# Substitutions in an antibody Fv against a cyanovirin-N domain protein

A glutamine on one strand of the target stood out in the starting complex: it hydrogen-bonded to the backbone of the antibody's CDR-H3 while isoleucines from that loop lay against it. The target was a Cyanovirin-N domain-containing protein from Pseudogymnoascus, possibly a single domain of it. All structures and binding changes described here were computational predictions, not observations.

Target sequence: MKFSTLSLLSLAAFSSPALACVQFRLGFNLNANRINAALTDIGNQKCQLHDKFFSVVGSGYETWVYLSCVSGYEAGIYLATGEVKYKYGSFEGSFGTTQTITDDESIWSANVWGC

Starting Fv: VH: EVQLVESGGGLVQPGGSLRLSCAASGFTFSSLAMNWVRQAPGKGLEWVGEILYEEDDYTTHYAESVKGRFTISRDDSKNSLYLQMNSLKTEDTAVYYCARFLNIFIIIPGGKLPRDPWGQGTTVTVSS VL: DIVMTQTPLSLSVTPGQPASISCKSSQSLVSKEGFSMLNWVLQKPGQSPQRLIYEASNLLSGVPDRFSGSGSGTDFTLKISRVEAEDVGVYYCMQIYQLYTFGQGTKLEIK

Co-folded model of the target and the binder:
């Protein structure tokens, strides 16, 4: 999967993709080796992972994790940095996440671009 | 609550065999790697071996000191970990612990991992 | 095989004074992205072992901030800024770069 940084330059009297609110959350269940993730764009879920097995051994976070997305969308996160890349049509963007660790999960999350 | 409970320790003669068990609860046992660690009387901790999960074909690894004599297995339907010890030597005398090691990176300073679960241990004595 | 060497093997400290424990590995423990694959483990008297520090310097939940870890590559240090009675036990470094190997342990006692 190949991502690049894009400025969203569309001018629309009636739409503005650059104002879209994107929310991302990935949870890694420490007690089960399971990932659940979602990416929503203006309240509509575009990508997700549901209860996917994921093994974290040594440098296991030094890899991309790709979400399953509706047709025309792509998204992934590089766990070691928390960088998310998101692609839709000619749009390509990236953003960082905040990692929070609880007793049960490691959570990477972000709200960007108008959130 | 996460719990690990070892059993099956006892007194055995050199050359004998013994099977240890570890009962797990409070987590998805079948998805996580499990480990055996031992501690000889008055000595330090020694890693004995690990067993992975079905997704990695239950791959096992062993310390050189036990390779060929010890076998780790698991029964995911019973949430149980086992250590089969054969050709026992007096040097195998120890308290044996089962443990689940959490292996996760922190990319943001100040994050803290929860404590790892360890069992209370079961004692194996190998002596004439 | 990775060999882990601790010094000292025994340490007797007056309460309120600092303590320092060294751990050396026979090879670098640094991952591809630069993480140090070294843990510190404490076994208190009569208790099962418990991890204190992961990735050389990060405290686990519930570990007092008087504990600190430092180092990279092959040389690592655990420090206690002010030793308390509850800190008594045996401290192990543990590499997780290639399987697992413990150091010999450092017994900490109160003078």

Binder residues are marked VH or VL and numbered sequentially along each chain, not by an antibody scheme.

## 1. VH N103L and VL F35D

Status of VH N103L with VL F35D: predicted affinity diminished versus the running best, the starting Fv. VH Asn103 in CDR-H3 had only grazed target Val56 and Gly58, while VL Phe35 in CDR-L1 had rested on target Ala80. The variant could not be placed reliably. Putting a carboxylate against an alanine methyl group may have been costly, but the substitutions were not tested separately.

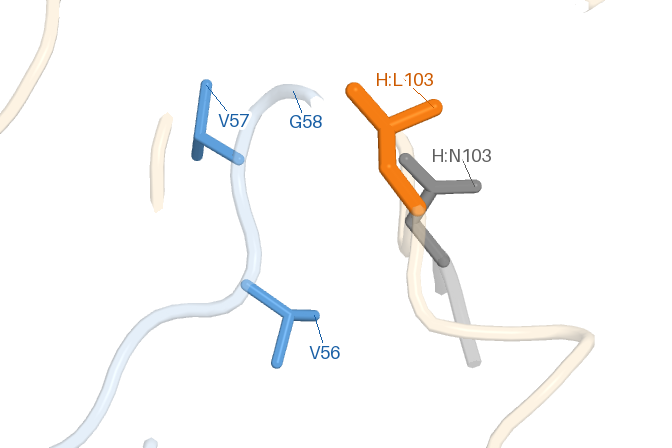
VH N103L near target Val56, Val57 and Gly58, with the old side chain gray, the new one orange and target residues blue. Only one of the repeated predictions is pictured each time, with dashes for its possible hydrogen bonds; the discussion ignores those that don't recur across predictions.

## 2. VH E55F and VL M37N

Our model estimated that VH E55F with VL M37N diminished binding. VH Glu55 in CDR-H2 had lain against target Phe53, and VL Met37 in CDR-L1 against target Gly58. No dependable pose emerged. The phenyl ring may have been too bulky, or the shorter, polar asparagine a poor stand-in for methionine.

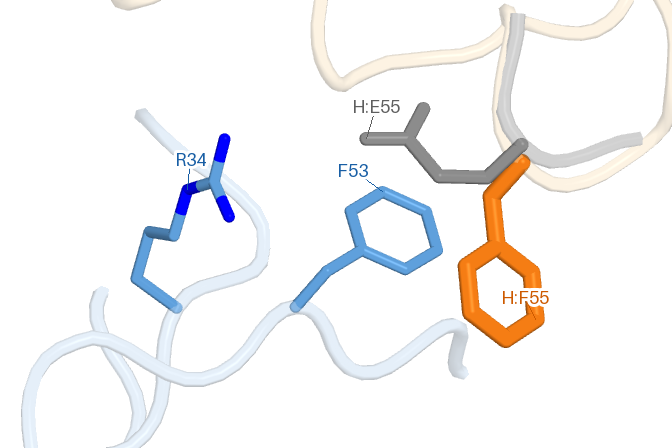
VH E55F, overlaid on the earlier pose, beside target Arg34 and Phe53.

## 3. VH N103D

Against the target, VH N103D made for a worse predicted binder. The asparagine had been at the edge of contact with target Val56 and Gly58, and the aspartate's position was uncertain. Because the two side chains are nearly the same shape, the result suggested that negative charge, or loss of the amide donor, was unfavorable beside this uncharged stretch of loop.

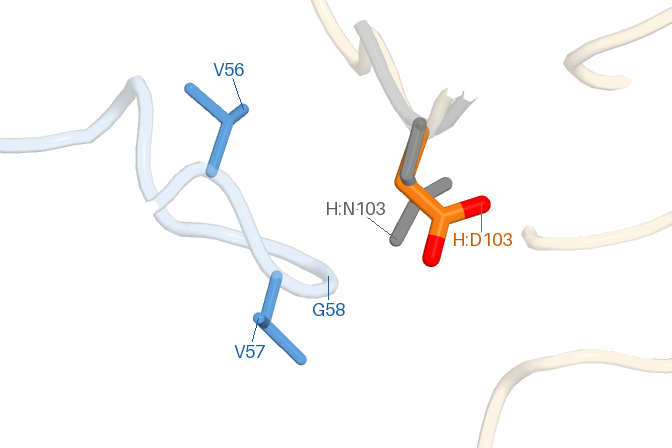
VH N103D, overlaid on the earlier pose, with target Val56, Val57 and Gly58.

## 4. VH L32D and VH I107T

With VH L32D and VH I107T in place, the Fv was predicted to bind more loosely. VH Leu32 in CDR-H1 had contacted target Asn31 and Asn33. VH Ile107 in CDR-H3 had nestled against target Ala80, Thr81 and Gln99, its backbone hydrogen-bonded to the glutamine. Both substitutions traded hydrophobic surface for polar groups, plausibly weakening the packing, though there was no trustworthy structure to check.

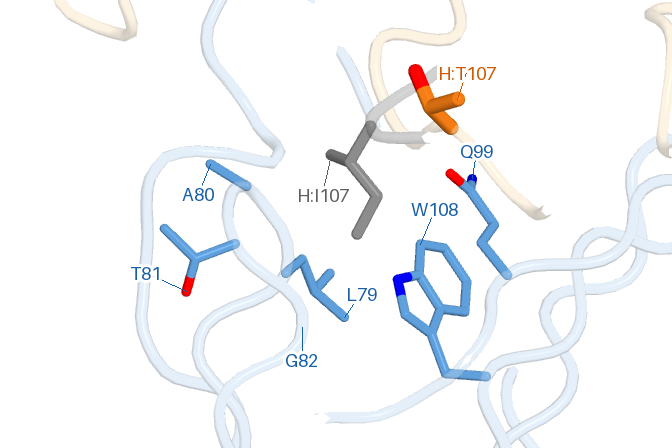
VH I107T, overlaid on the earlier pose, near target Ala80, Thr81, Gln99 and Trp108.

## 5. VH Y53V and VL E33K

For the variant with VH Y53V and VL E33K, predicted binding deteriorated. VH Tyr53 in CDR-H2 had leaned on target Phe53 and Ser55, hydrogen-bonding to the serine. VL Glu33 in CDR-L1 had hydrogen-bonded to target Tyr78 and, through its backbone, to target Glu62. The new arrangement was unresolved. Valine lacks tyrosine's reach and hydroxyl, and lysine cannot accept a hydrogen bond as glutamate does, so either could have been responsible.

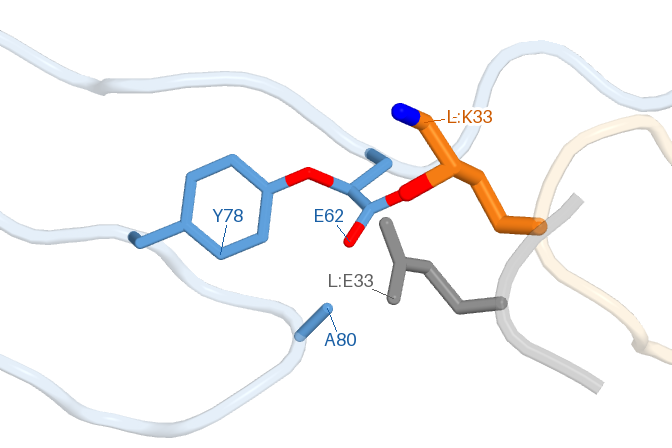
VL E33K with target Glu62, Tyr78 and Ala80.

## 6. VH S31P

Status of VH S31P: computed affinity fell below that of the running best. VH Ser31 in CDR-H1 had sat against target Ala32 and hydrogen-bonded to its backbone, while its own backbone bonded to target Asn33. The model settled on no clear pose. Proline removes the hydroxyl and constrains the main chain, which probably upset this close polar fit.

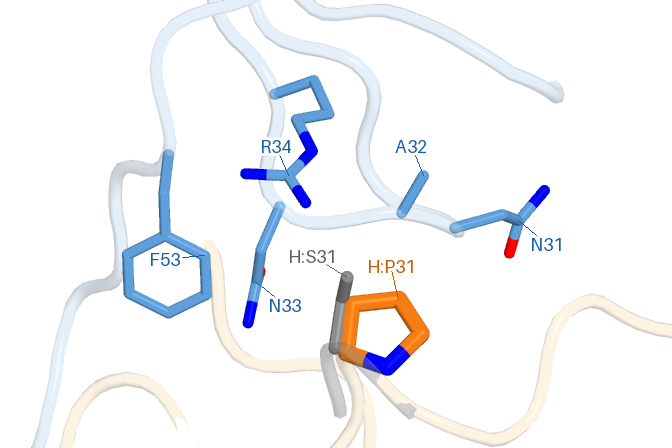
VH S31P beside target Asn31 through Arg34 and Phe53.

## 7. VH E55I and VH I107M

Our model estimated that VH E55I with VH I107M weakened binding. The glutamate had contacted target Phe53, and the original isoleucine target Ala80, Thr81 and Gln99; the new contacts could not be assigned. As in variant 2, a hydrophobic residue at VH position 55 accompanied a loss. Flexible methionine may also have fitted less snugly than branched isoleucine, but the effects were not separable.

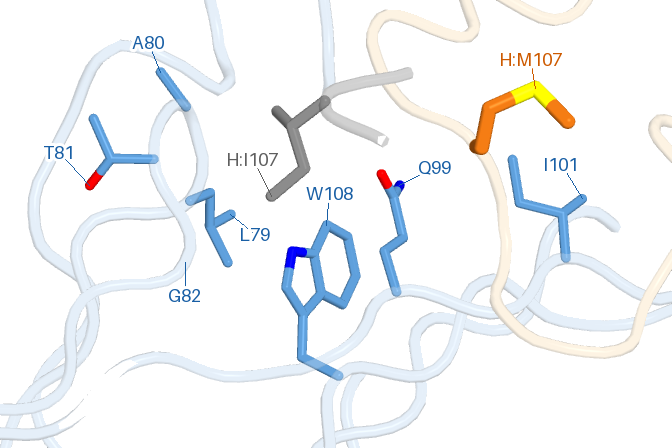
VH I107M, overlaid on the earlier pose, near target Ala80, Thr81, Gln99 and Ile101.

## 8. VH S31G and VH I106L

VH S31G with VH I106L made for a worse binder in the model. The serine had bonded to target Ala32 and Asn33, and VH Ile106 in CDR-H3 had touched target Ile101. The complex was too uncertain to interpret. Glycine drops the hydroxyl and may have loosened CDR-H1, while leucine's different branching may have altered the hydrophobic fit. The starting Fv remained the running best.

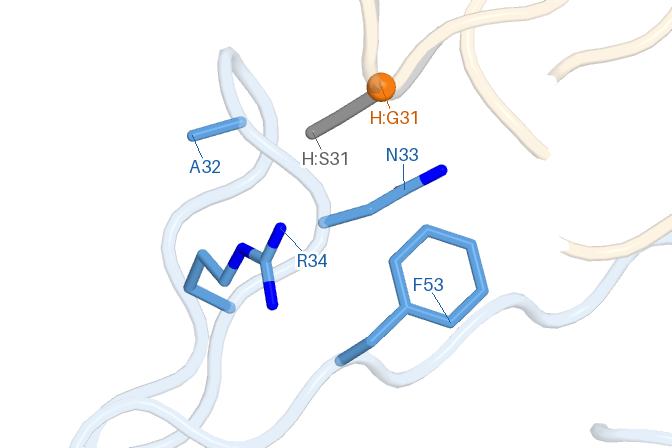
VH S31G beside target Ala32, Asn33, Arg34 and Phe53.

## 9. VH N103H and VH F105P

Once VH N103H and VH F105P were introduced, the Fv was predicted to bind far more tightly. In CDR-H3, the side chain of VH Phe105 had met only target Tyr61. Proline kept that contact and the backbone hydrogen bond to target Gln99, and also reached target Val56, Leu79 and Ala80. VH His103 merely brushed target Phe28 and Val56, where asparagine had brushed Val56 and Gly58. Elsewhere, VH Ser31 gained contact with target Phe53.

The compact proline ring may have stiffened the loop and seated it closer to this hydrophobic patch. Neither substitution was tested alone, however, so the gain belonged to the pair. Both were carried forward in the new running best.

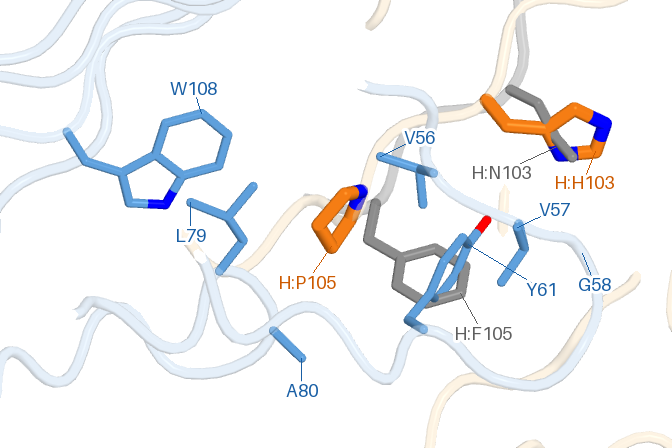
VH F105P and VH N103H among target Val56, Tyr61, Leu79, Ala80 and Trp108.

## 10. VL F35W and VL Y97N

For the variant with VL F35W and VL Y97N, binding was expected to deteriorate. VL Trp35 lay against target Tyr61 and Ala80, as phenylalanine had in the running best. In CDR-L3, VL Tyr97 had skimmed target Ser59, whereas asparagine made no consistent contact. VH Pro105 also lost target Ala80, and VL Glu33 lost its packing and hydrogen bond with target Tyr78. The larger indole may have displaced its neighbors, although the CDR-L3 change could have contributed.

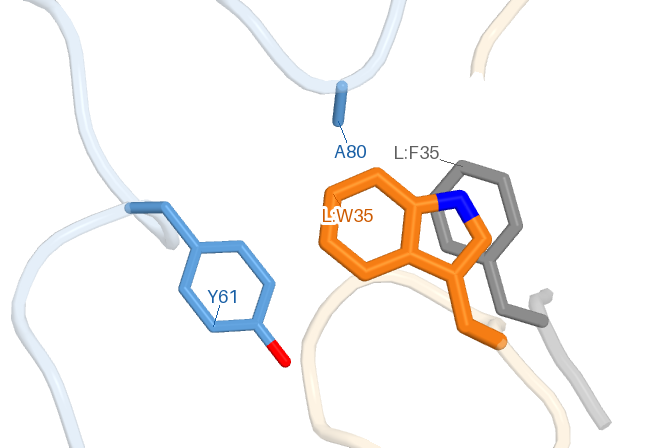
VL F35W with target Tyr61 and Ala80.

## 11. VH Y53I and VL Y54F

Status of VH Y53I with VL Y54F: predicted affinity greatly diminished versus the running best. VH Ile53 still touched target Phe53 but gave up the tyrosine's packing and hydrogen bond with target Ser55. The faint contact of framework residue VL Tyr54 with target Tyr61 did not persist with phenylalanine, and VH Ile106 parted from target Ile101. Losing the serine interaction was a plausible cause, though not an isolated one.

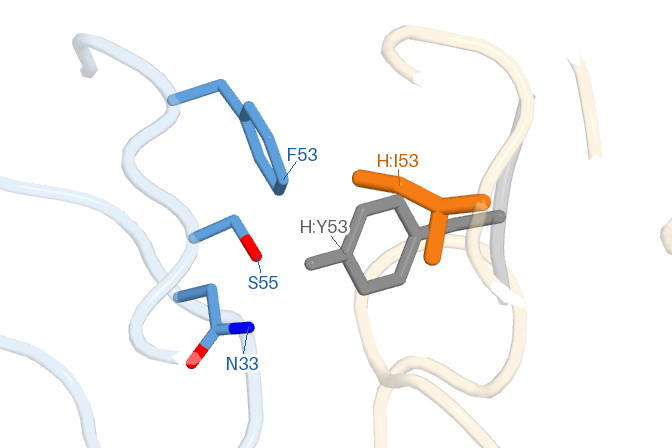
VH Y53I with target Asn33, Phe53 and Ser55.

## 12. VH Y53P and VH I104F

Our model estimated that VH Y53P with VH I104F sharply diminished binding. VH Tyr53 had engaged target Phe53 and Ser55, and VH Ile104 in CDR-H3 had fitted among target Phe28, Leu30 and Ile101. No reliable complex resulted. Proline could not supply the tyrosine's hydrogen bond, and phenylalanine may have overfilled the isoleucine's space.

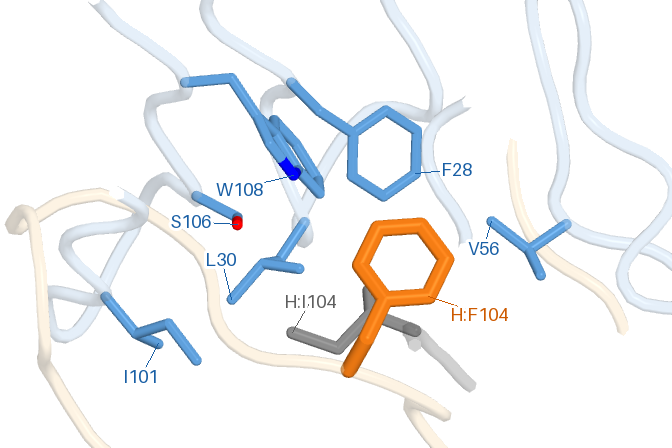
VH I104F, overlaid on the earlier pose, among target Phe28, Leu30, Ile101 and Trp108.

## 13. VH S31H

Against the target, VH S31H made for a far worse predicted binder. The serine had hydrogen-bonded to target Ala32 and Asn33 while touching target Phe53. With histidine, the binding mode was unclear. An imidazole probably could not reproduce that short-range geometry. Together with the proline and glycine variants, this suggested that the position needed both small size and a hydroxyl.

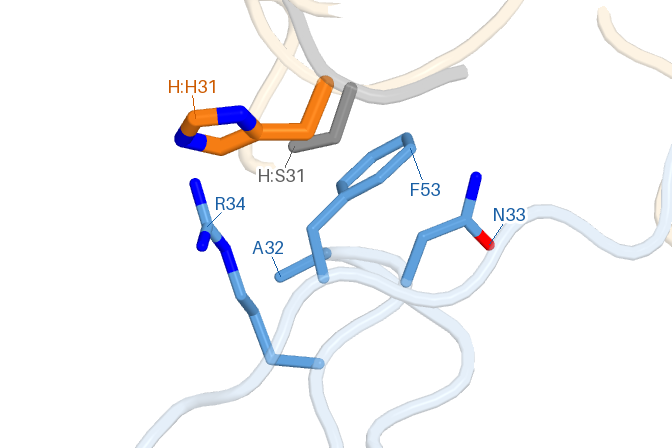
VH S31H beside target Ala32, Asn33, Arg34 and Phe53.

## 14. VH I108Q

With VH I108Q in place, the Fv was predicted to bind more tightly. In the running best, VH Ile108 in CDR-H3 had contacted only target Gln99. Glutamine also lay along target Thr98, which isoleucine had reached in the starting Fv. A longer, polar side chain may have suited these polar strand residues better, although it formed no modelled hydrogen bond with them. The substitution was kept.

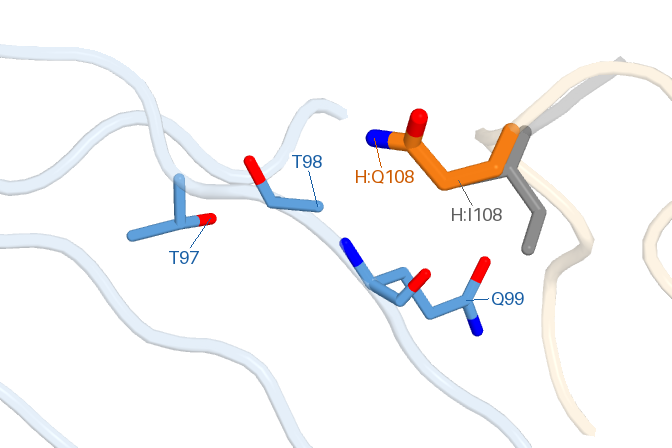
VH I108Q with target Thr97, Thr98 and Gln99.

## The resulting design and the target's preferences

The best design overall was variant 14, carrying VH N103H, VH F105P and VH I108Q. Its predicted binding ranked far above the start, and its interface was modelled with confidence.

Final Fv: VH: EVQLVESGGGLVQPGGSLRLSCAASGFTFSSLAMNWVRQAPGKGLEWVGEILYEEDDYTTHYAESVKGRFTISRDDSKNSLYLQMNSLKTEDTAVYYCARFLHIPIIQPGGKLPRDPWGQGTTVTVSS VL: DIVMTQTPLSLSVTPGQPASISCKSSQSLVSKEGFSMLNWVLQKPGQSPQRLIYEASNLLSGVPDRFSGSGSGTDFTLKISRVEAEDVGVYYCMQIYQLYTFGQGTKLEIK

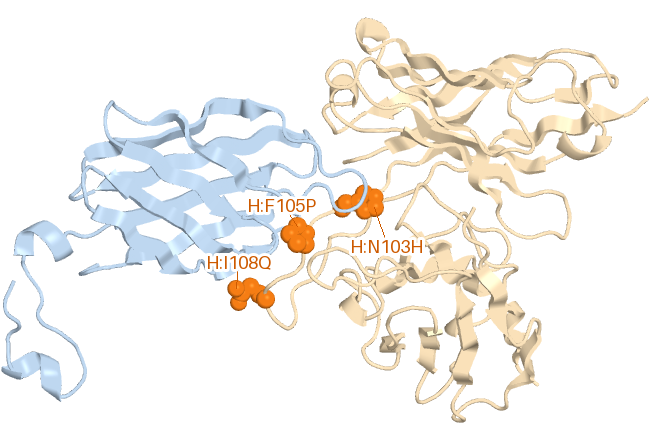
The whole final complex, with the target pale blue, the binder pale orange and side chains that differ from the start as orange spheres.

The predictions favored a CDR-H3 that presented compact hydrophobic side chains. VH Leu102 lay on target Leu30, and VH Ile104 on target Phe28, Leu30 and Ile101. VH Pro105 met target Tyr61, Leu79, Ala80 and Trp108, while VH Ile107 covered target Ala80 and Thr81; the backbones of both bonded to target Gln99. Alongside these, the model preferred VH His103 by target Val56, judged only together with the proline, and polar VH Gln108 by target Thr98.

Around that core, the predictions favored keeping hydrogen-bonding residues: VH Ser31 at target Ala32 and Asn33, VH Tyr53 at target Ser55, and VL Glu33 at target Glu62 and Tyr78. They also favored retaining aromatic VL Phe35 against target Tyr61 and Ala80, and acidic VH Glu55, which formed a salt bridge with target Arg34 in the final model. VH Thr28 and VH Arg100 bonded to target Asn31 but were never varied.

The clearest choices to avoid, each predicted to weaken binding on its own, were proline or histidine at VH position 31 and aspartate at VH position 103. Paired substitutions argued more tentatively against replacing VH Tyr53, VH Glu55 or VH Ile107, and against enlarging VH Ile104 or VL Phe35.